Interviewer: The target is a DUF4258 domain-containing protein from Gammaproteobacteria.

Target sequence: MAKTAQSIAAELNEIMRKNGNECMTLKWAQFYKVCERERIADVIMENIAKHMKKNDLHIIYGNNVIVVRDFCWNPVMI

Starting antibody Fv: VH: DVQLQESGPSLVKPSQTLSLTCSVTGDSITSGTWSWIRKFPGNRLEYMGYVDFEGLTYYNPSLKSRISITRDTSKNQYYLDLNSVTTEDTATYYCANLARGYWGQGTLVTVSA VL: DIVLTQSPATLSVTPGNSVSLSCRASQSISDDLHWYQQKSHESPRLLIKYADERLSGIPSRFRGRGRGTRFRLSINSVETEDFGMYFCQQIEVEPLTFGGGTKLEIK

The two are predicted to dock like this:
């Protein structure tokens, strides 16, 4: 049974809590290991993002995978 | 606007390889994942596999070593090869980007002696 | 693989009446279910994401609900353009799987 998007989101939340709980970066290899997959469909990546929002997390799929906790951040002065 | 269009032969003989091309316009296949899905007579849909933004592939275990999905980014096309077909592989084949809701029009491929 | 069982296989309805289509999953999939419509000679059209999130441009007469293993698509006051096939799809885990479909046809 492949690891579900819900389970992946829960594990990422736990990893966040253990690593400062504000933001973290995973290399794609680390992300694939958390997913217990060699490949991941973009529809599953979207589903992971949706489950992560339930814990106030945003995931950004860039050169690395970035996770940010969405809470009251102070705005910059411009 | 994004368009996906399947092309290839409509008739394939048993034991041969079914080969299809998906031509994508309006979006780059280097972004997102690009899938093949087929619909059998009787309306059963089967997710076959995909090629991802890095060019790496996933295949449904039900198709195992029979399936190959490749791409050519310079042509913005991706391809399906299904080996050793039988009459059970007769279906309408769709290319799709499921996350973005893009589907081709579908192409019926009949496997018949 | 997660099996999605749709019922009934066929629904005959007079335009103006309302219907409810069922999709049951072989295991809990949270709210990770999409609904598609496919009319004759057309590609599937995504109607509803994540059990209840209607896409922009989809008429409000389409409503989805459900969580876990039981899901429904309701169509209030069916219009003639609504006839065709309806499929559910789970997006919880690969391989992505579809239900067997419900054919909505004119009575």
């Amino acid at each position: 049974m492949a690891k579900t998007a819900q389970s992946i989101a829960a594990e990422l939340n736990e990893i966040m809590r253990k690593n400062g709980n504000e933001c973290m970066t995973l290399k794609w290899a680390q992300f694939y290991k958390v997913c217990e997959r060699e490949r991941i469909a973009d529809v599953i990546m979207e589903n992971i993002a949706k489950h992560m929002k339930k814990n106030d997390l945003h995931i950004i799929y860039g050169n690395n995978v970035i996770v940010v906790r969405d809470f009251c951040w102070n705005p910059v002065m411009i | 606007d994004v368009q996906l269009q399947e092309s290839g032969p409509s008739l394939v003989k048993p034991s041969q390889t079914l080969s299809l091309t998906c031509s994508v316009t309006g979006d780059s296949i280097t972004s997102g994942t690009w899938s093949w899905i087929r619909k059998f007579p009787g309306n059963r849909l089967e997710y076959m596999g995909y090629v991802d933004f890095e060019g790496l592939t996933y295949y449904n275990p039900s198709l195992k070593s029979r399936i190959s999905i490749t791409r050519d980014t310079s042509k913005n096309q991706y391809y399906l090869d299904l080996n050793s077909v039988t009459t059970e592989d007769t279906a309408t084949y769709y290319c799709a980007n499921l996350a973005r809701g893009y589907w081709g029009q579908g192409t019926l491929v009949t496997v018949s002696a | 693989d997660i099996v999605l069982t749709q019922s009934p296989a066929t629904l005959s309805v007079t335009p103006g009446n309302s219907v409810s289509l069922s999709c049951r999953a072989s295991q809990s999939i949270s709210d990770d279910l999409h609904w598609y419509q496919q009319k004759s000679h057309e590609s599937p059209r995504l109607l509803i994401k994540y059990a209840d999130e209607r896409l922009s441009g989809i008429p409000s007469r389409f409503r989805g609900r459900g969580r876990g293993t039981r899901f429904r698509l309701s169509i209030n006051s069916v219009e003639t353009e609504d006839f065709g096939m309806y499929f559910c799809q789970q997006i919880e885990v690969e391989p992505l799987t579809f239900g067997g479909g419900t054919k909505l046809e004119i009575k």

All structures and outcomes discussed here are computed predictions, plausible but not verified by measurement.

With residues numbered sequentially along the heavy chain (HC), light chain (LC) and target, what does LC H34F do?

Designer: LC H34 is in CDR-L1, and its contacts are unknown because the starting design cannot be placed reliably on the target. Computed binding is essentially unchanged, so the mutation is not kept. The phenylalanine rests against target V43, but that contact brings no evident gain.

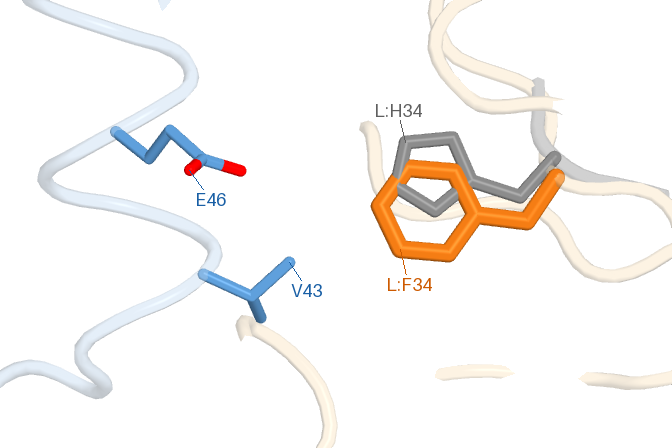
LC H34F is shown with the old side chain in gray, the new one in orange and target V43 and E46 in blue. Only one of the repeated predictions is pictured each time, with dashes for its possible hydrogen bonds; some don't hold up in repeat predictions, and the text doesn't count them.

Interviewer: What about LC L96E, in CDR-L3?

Designer: The leucine's partners are likewise unknown. The mutant underperforms the starting design in silico and is dropped. Its placement is also uncertain, so contacts cannot explain the loss.

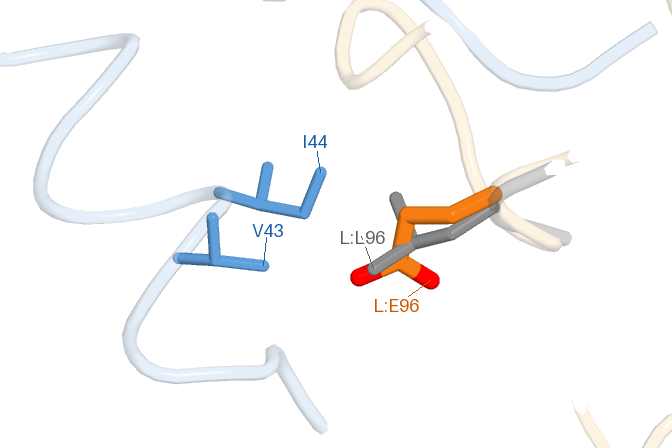
LC L96E is shown with target V43 and I44.

Interviewer: How does HC Y58T + LC D32E fare?

Designer: These residues lie in CDR-H2 and CDR-L1, with no established contacts. Computed binding goes down, and the starting design stays. No dependable binding mode emerges, and I cannot separate losing the ring from lengthening the acid.

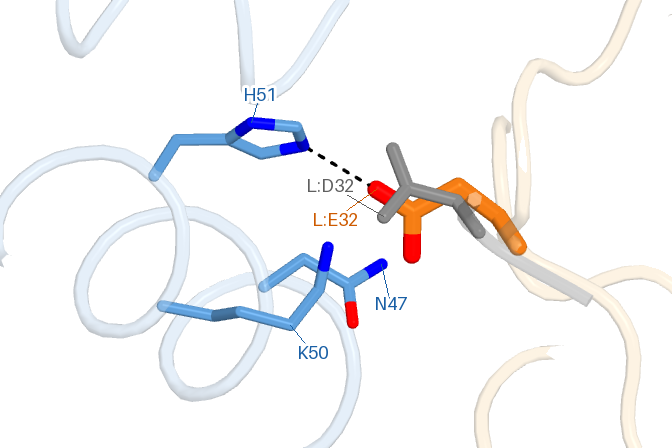
LC D32E is shown with target N47, K50 and H51.

Interviewer: And HC D52T + HC F53S?

Designer: This replaces an acid and an aromatic in CDR-H2, both without known partners, with small hydroxyl side chains. The pair is predicted to impair binding and is discarded. The modelled complex remains too uncertain to say why.

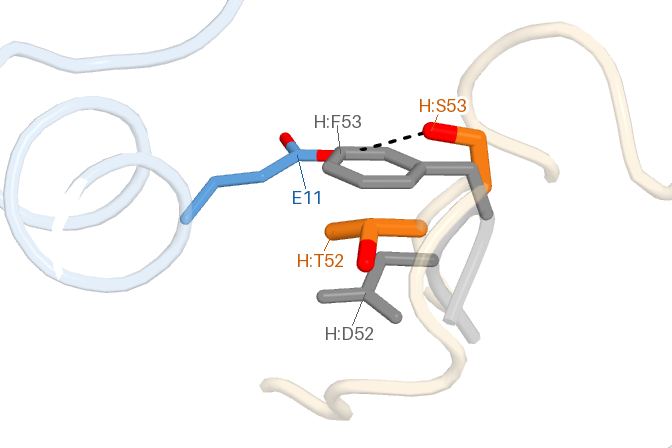
HC D52T + HC F53S is shown with target E11, the old binder laid onto the new pose.

Interviewer: What happens with LC E53L + LC I91Y?

Designer: CDR-L2 loses a charge and CDR-L3 gains a bulky ring, at positions whose contacts are unresolved. The mutant underperforms in silico, so neither is kept. It offers no trustworthy interface from which to assign blame.

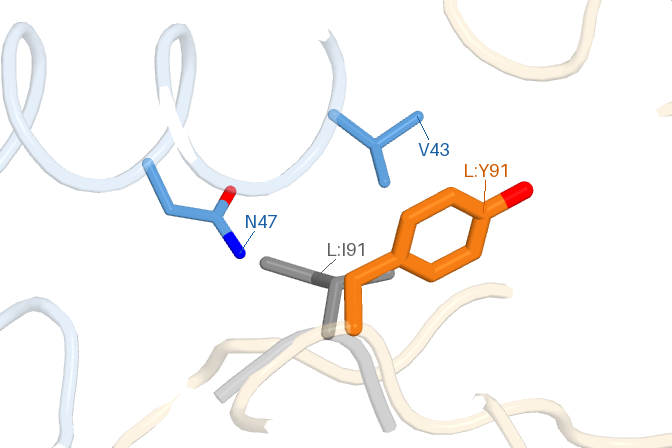
LC I91Y is shown with target V43 and N47.

Interviewer: What does LC D31E do?

Designer: It lengthens a CDR-L1 acid, also without known partners, by one methylene. Computed binding goes up, making this the best design so far. The antibody now takes a defined position, with LC E31 forming a salt bridge to target K54. The extra reach probably lets the carboxylate meet that lysine on the target's helix.

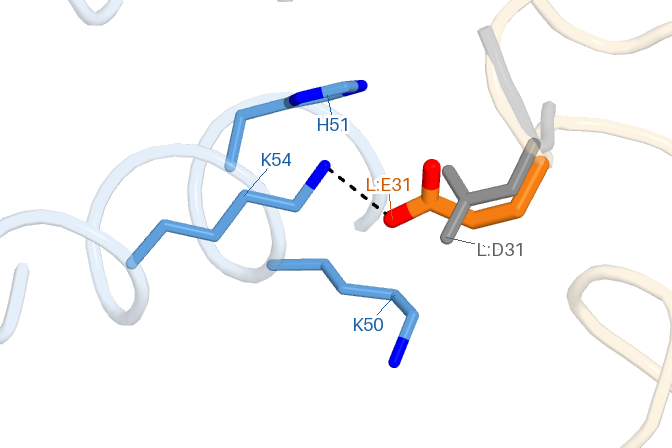
LC D31E is shown with target K50, H51 and K54.

Interviewer: On that background, what about LC E92R?

Designer: LC E92, in CDR-L3, lies against target T4. Computed binding goes down sharply, and the glutamate stays. The mutant loses its defined placement. A long, positive side chain may be unwelcome near the target's N-terminus, though the T4 contact alone does not explain so large a loss.

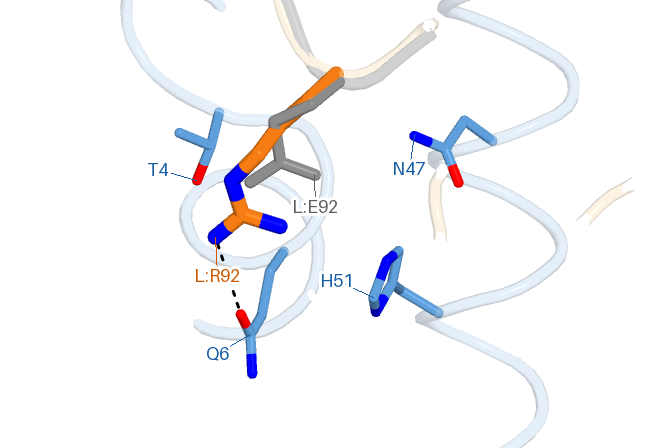
LC E92R is shown with target T4, Q6, N47 and H51.

Interviewer: And HC Y50G?

Designer: This CDR-H2 tyrosine presses against target I40 and A41 and hydrogen-bonds to the A41 backbone. Glycine is predicted to impair binding severely and is rejected. No reliable arrangement remains, plausibly because both the ring that supports this target loop and the hydroxyl that can anchor it are gone.

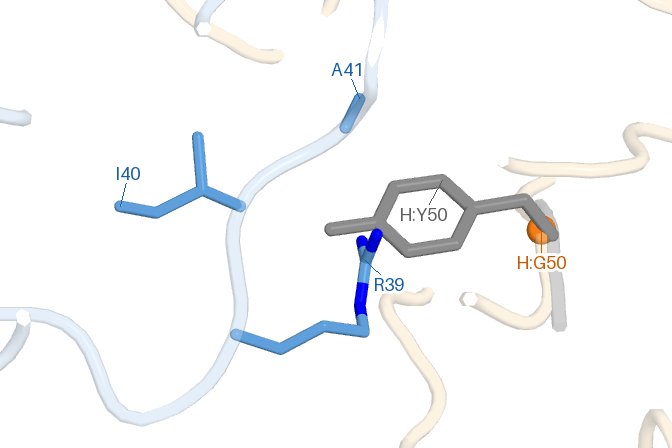
HC Y50G is shown with target R39, I40 and A41.

Interviewer: How about HC T33S + LC D32Y?

Designer: HC T33, in CDR-H1, touches target A41 and D42, hydrogen-bonding with D42 through backbone and side-chain groups. LC D32 touches and hydrogen-bonds to target N47 and H51. The mutant outperforms the best design so far in silico, and both mutations carry forward.

HC S33 keeps the packing and the bonds involving backbone, but loses the bond between side chains. LC Y32 lies against target N47 and hydrogen-bonds to its backbone and to target H51. Elsewhere, LC S30 loses its bond to target Q6, and LC Y50 and LC I91 stop packing against target N47. The new ring may cover this helix better, but the gain belongs to the pair.

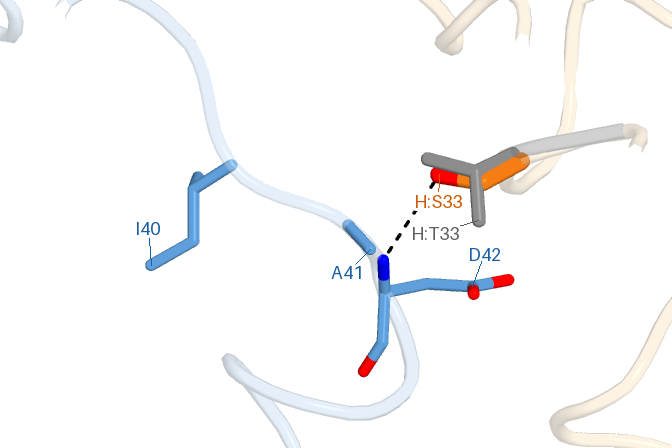
HC T33S is shown with target I40, A41 and D42.

Interviewer: What comes of HC S33K + HC A99F?

Designer: HC S33 holds target A41 and D42 as just described, while HC A99, in CDR-H3, sits against target D42 and V43. The mutant underperforms by a wide margin in silico and is set aside. Its position on the target becomes uncertain. Space around target D42 is probably tight, and either larger side chain could crowd it.

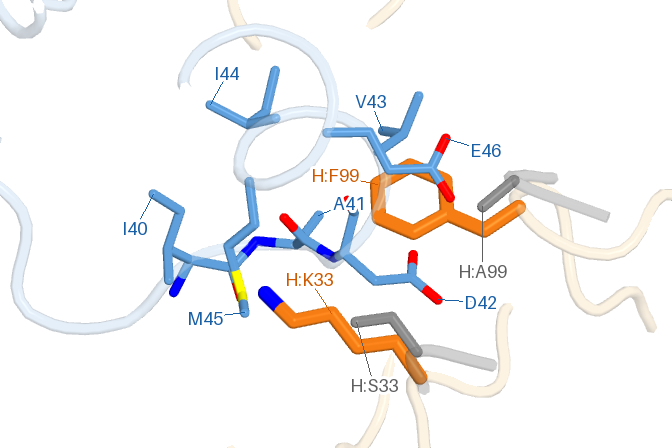
HC S33K + HC A99F is laid onto the earlier design's pose, with target I40 through E46.

Interviewer: What about LC Y32E?

Designer: The tyrosine lies along target N47, bonding to its backbone and to target H51. With glutamate, computed binding goes down steeply, so tyrosine stays. No new contacts can be assigned, but a flexible acid presumably cannot replace the ring's broad surface.

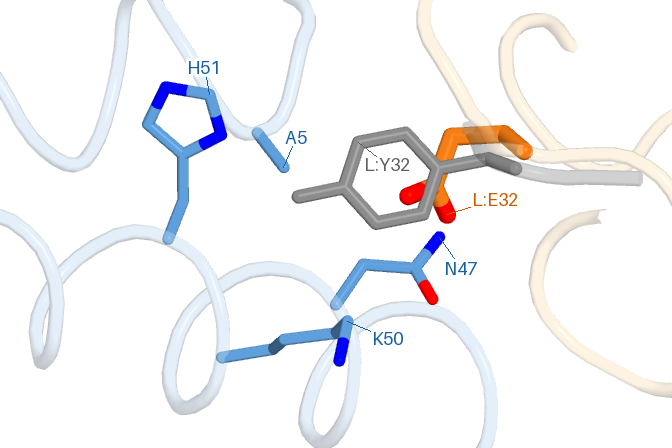
LC Y32E is laid onto the earlier design's pose, with target A5, N47, K50 and H51.

Interviewer: And LC Y32Q?

Designer: The starting contacts are the same, target N47 and H51. Glutamine is predicted to impair binding greatly and is not kept. The complex is again poorly defined. Since a neutral hydrogen-bonding residue also fails, the missing ring seems a better explanation than charge alone.

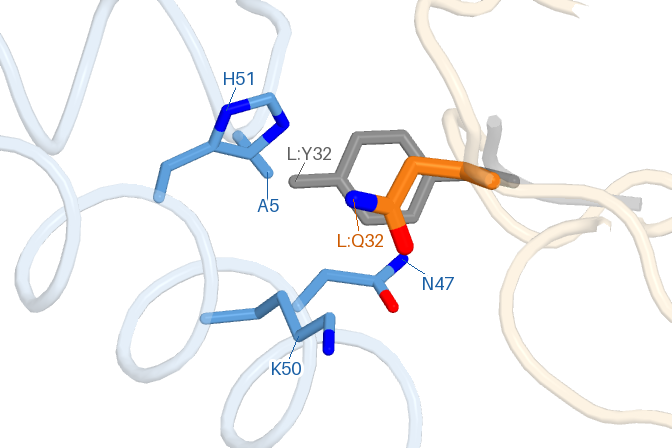
LC Y32Q is shown with target A5, N47, K50 and H51.

Interviewer: What does LC L96F do?

Designer: In the best design so far, this leucine only grazes target V43. Phenylalanine is predicted to improve binding and carries forward. Its ring meets target A41, V43 and I44, apparently filling out a hydrophobic patch that leucine hardly reaches.

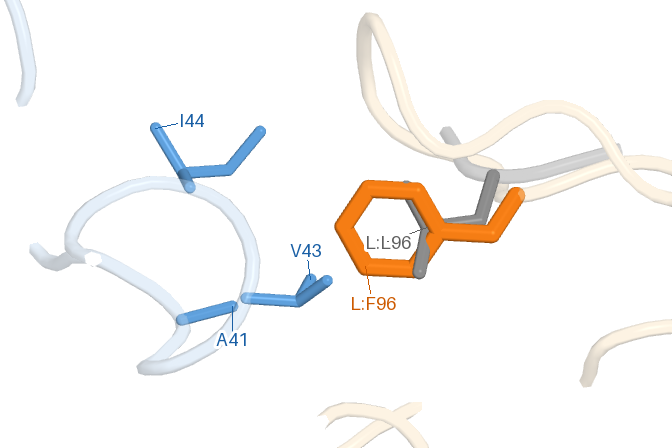
LC L96F is shown with target A41, V43 and I44.

Interviewer: How does LC F96D compare?

Designer: It replaces the ring covering target A41, V43 and I44 with a short acid. Computed binding goes down heavily, and phenylalanine stays. The mutant has no settled placement. A carboxylate would give up water here without gaining a charged partner, which may also explain the earlier LC L96E result.

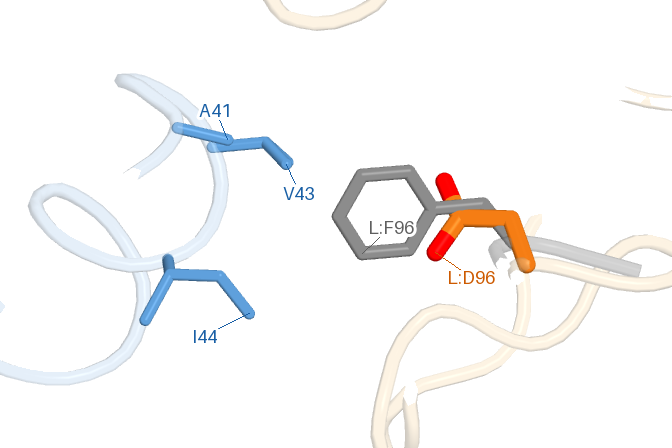
LC F96D is laid onto the earlier design's pose, with target A41, V43 and I44.

Interviewer: What about HC L56K + LC I91V?

Designer: HC L56, in CDR-H2, leans on target R39, and the LC I91 backbone hydrogen-bonds to target N47. This mutant outperforms in silico and becomes the best design so far. HC K56 keeps the R39 contact and adds a hydrogen bond to the target E38 backbone. LC V91 keeps its backbone bond and now touches target V43. Lysine offers both a hydrocarbon stem and a hydrogen-bond donor, while the smaller valine may seat better. Either could account for the gain.

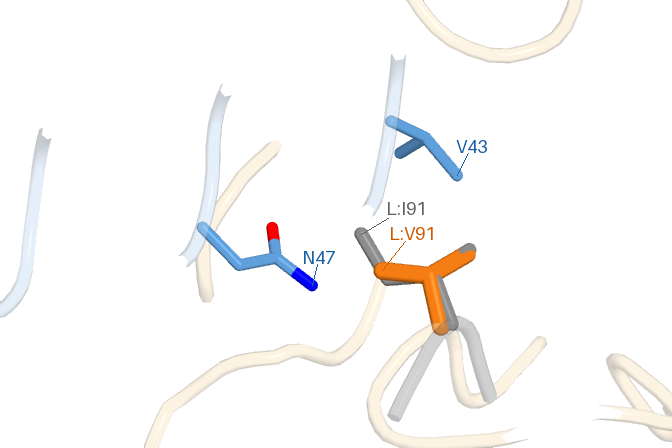
LC I91V is shown with target V43 and N47.

Interviewer: And LC E94P?

Designer: This CDR-L3 glutamate forms a salt bridge with target R37. Proline is predicted to impair binding and is dropped. It makes no lasting target contact. HC Y50 also loses touch with target R39, and HC D52 loses its bond to the target I40 backbone. The salt bridge may help hold that whole target loop in place, though proline could also reshape CDR-L3.

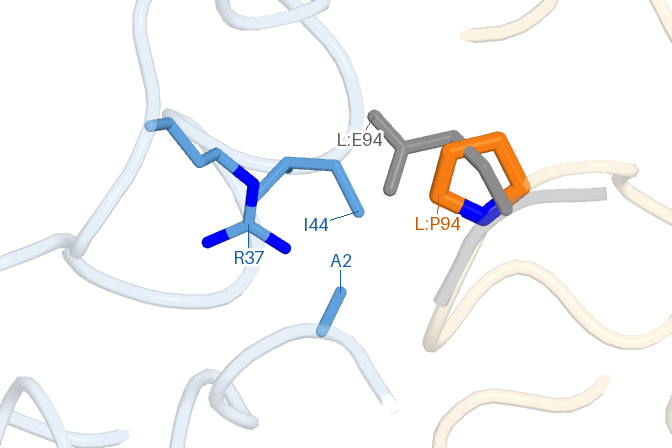
LC E94P is shown with target A2, R37 and I44.

Interviewer: What happens with HC D52N?

Designer: The aspartate hydrogen-bonds to the backbone of target I40. Computed binding stays about level, so aspartate remains. Asparagine also bonds to that backbone, suggesting that hydrogen bonding matters more here than charge.

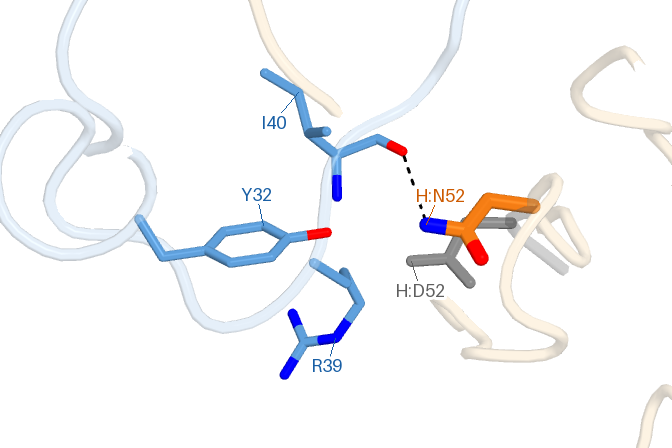
HC D52N is shown with target Y32, R39 and I40.

Interviewer: How does HC K56L + LC Y32L fare?

Designer: HC K56 engages target R39 and the E38 backbone. LC Y32 now touches target A5 as well as N47, and bonds to the N47 backbone and target H51. The mutant underperforms in silico and is not kept. HC L56 retains only packing against R39, and LC L32 only packing against N47. LC Y50 gains contact with target E46 and a bond to N47, evidently too little to compensate. The lost hydrogen bonds are a likely cause, but the two mutations' shares are unknown.

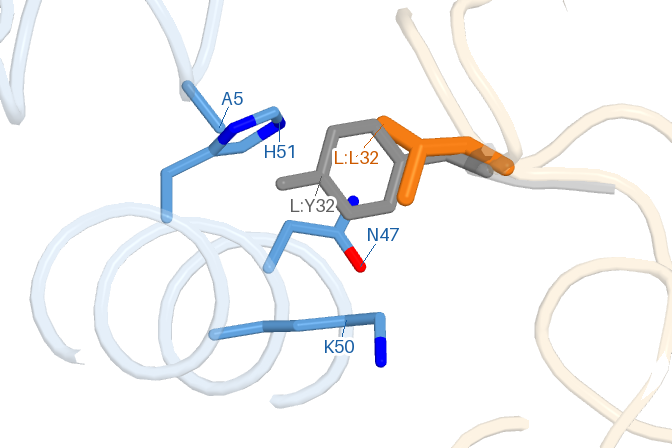
LC Y32L is shown with target A5, N47, K50 and H51.

Interviewer: Which design is best overall?

Designer: The one carrying HC T33S + HC L56K + LC D31E + LC D32Y + LC I91V + LC L96F. It far outperforms the starting design in silico, and its interface is predicted with confidence.

Its sequence: VH: DVQLQESGPSLVKPSQTLSLTCSVTGDSITSGSWSWIRKFPGNRLEYMGYVDFEGKTYYNPSLKSRISITRDTSKNQYYLDLNSVTTEDTATYYCANLARGYWGQGTLVTVSA VL: DIVLTQSPATLSVTPGNSVSLSCRASQSISEYLHWYQQKSHESPRLLIKYADERLSGIPSRFRGRGRGTRFRLSINSVETEDFGMYFCQQVEVEPFTFGGGTKLEIK

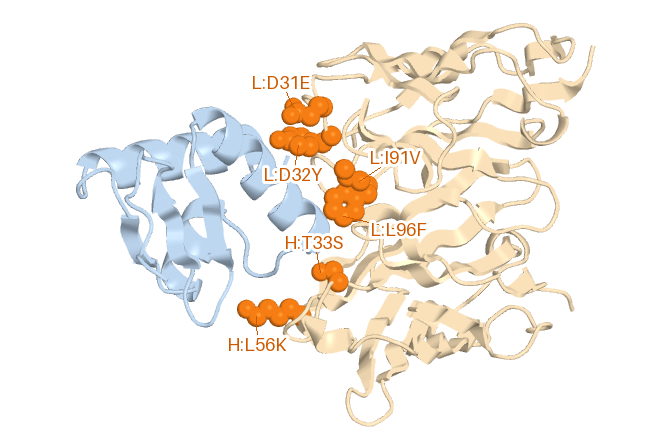
The whole final complex is shown with the target in pale blue, the binder in pale orange and side chains that differ from the start as orange spheres.

Interviewer: So what does this target want from a binder?

Designer: The predictions favor a hydrophobic center surrounded by hydrogen bonds and complementary charges. An aromatic ring at LC position 96 covers target A41, V43 and I44, with LC V91 alongside. Tyrosine at LC position 32 supplies both surface and hydrogen bonding at target N47 and H51.

Along the target loop from E38 to A41, they favor side chains that bond to exposed backbone: HC Y50, aspartate or asparagine at HC position 52, and possibly HC K56. Beside target D42, small residues such as HC S33 and HC A99 fit the model.

Around the edge, glutamates meet the target's basic residues: LC E31 with K54, LC E94 with R37, and LC E53 with K50, although that last contribution is not isolated.

The predictions argue against acids at LC position 96, losing the ring of LC Y32 or HC Y50, enlarging HC S33 and HC A99 together, arginine at LC position 92, and proline at LC position 94.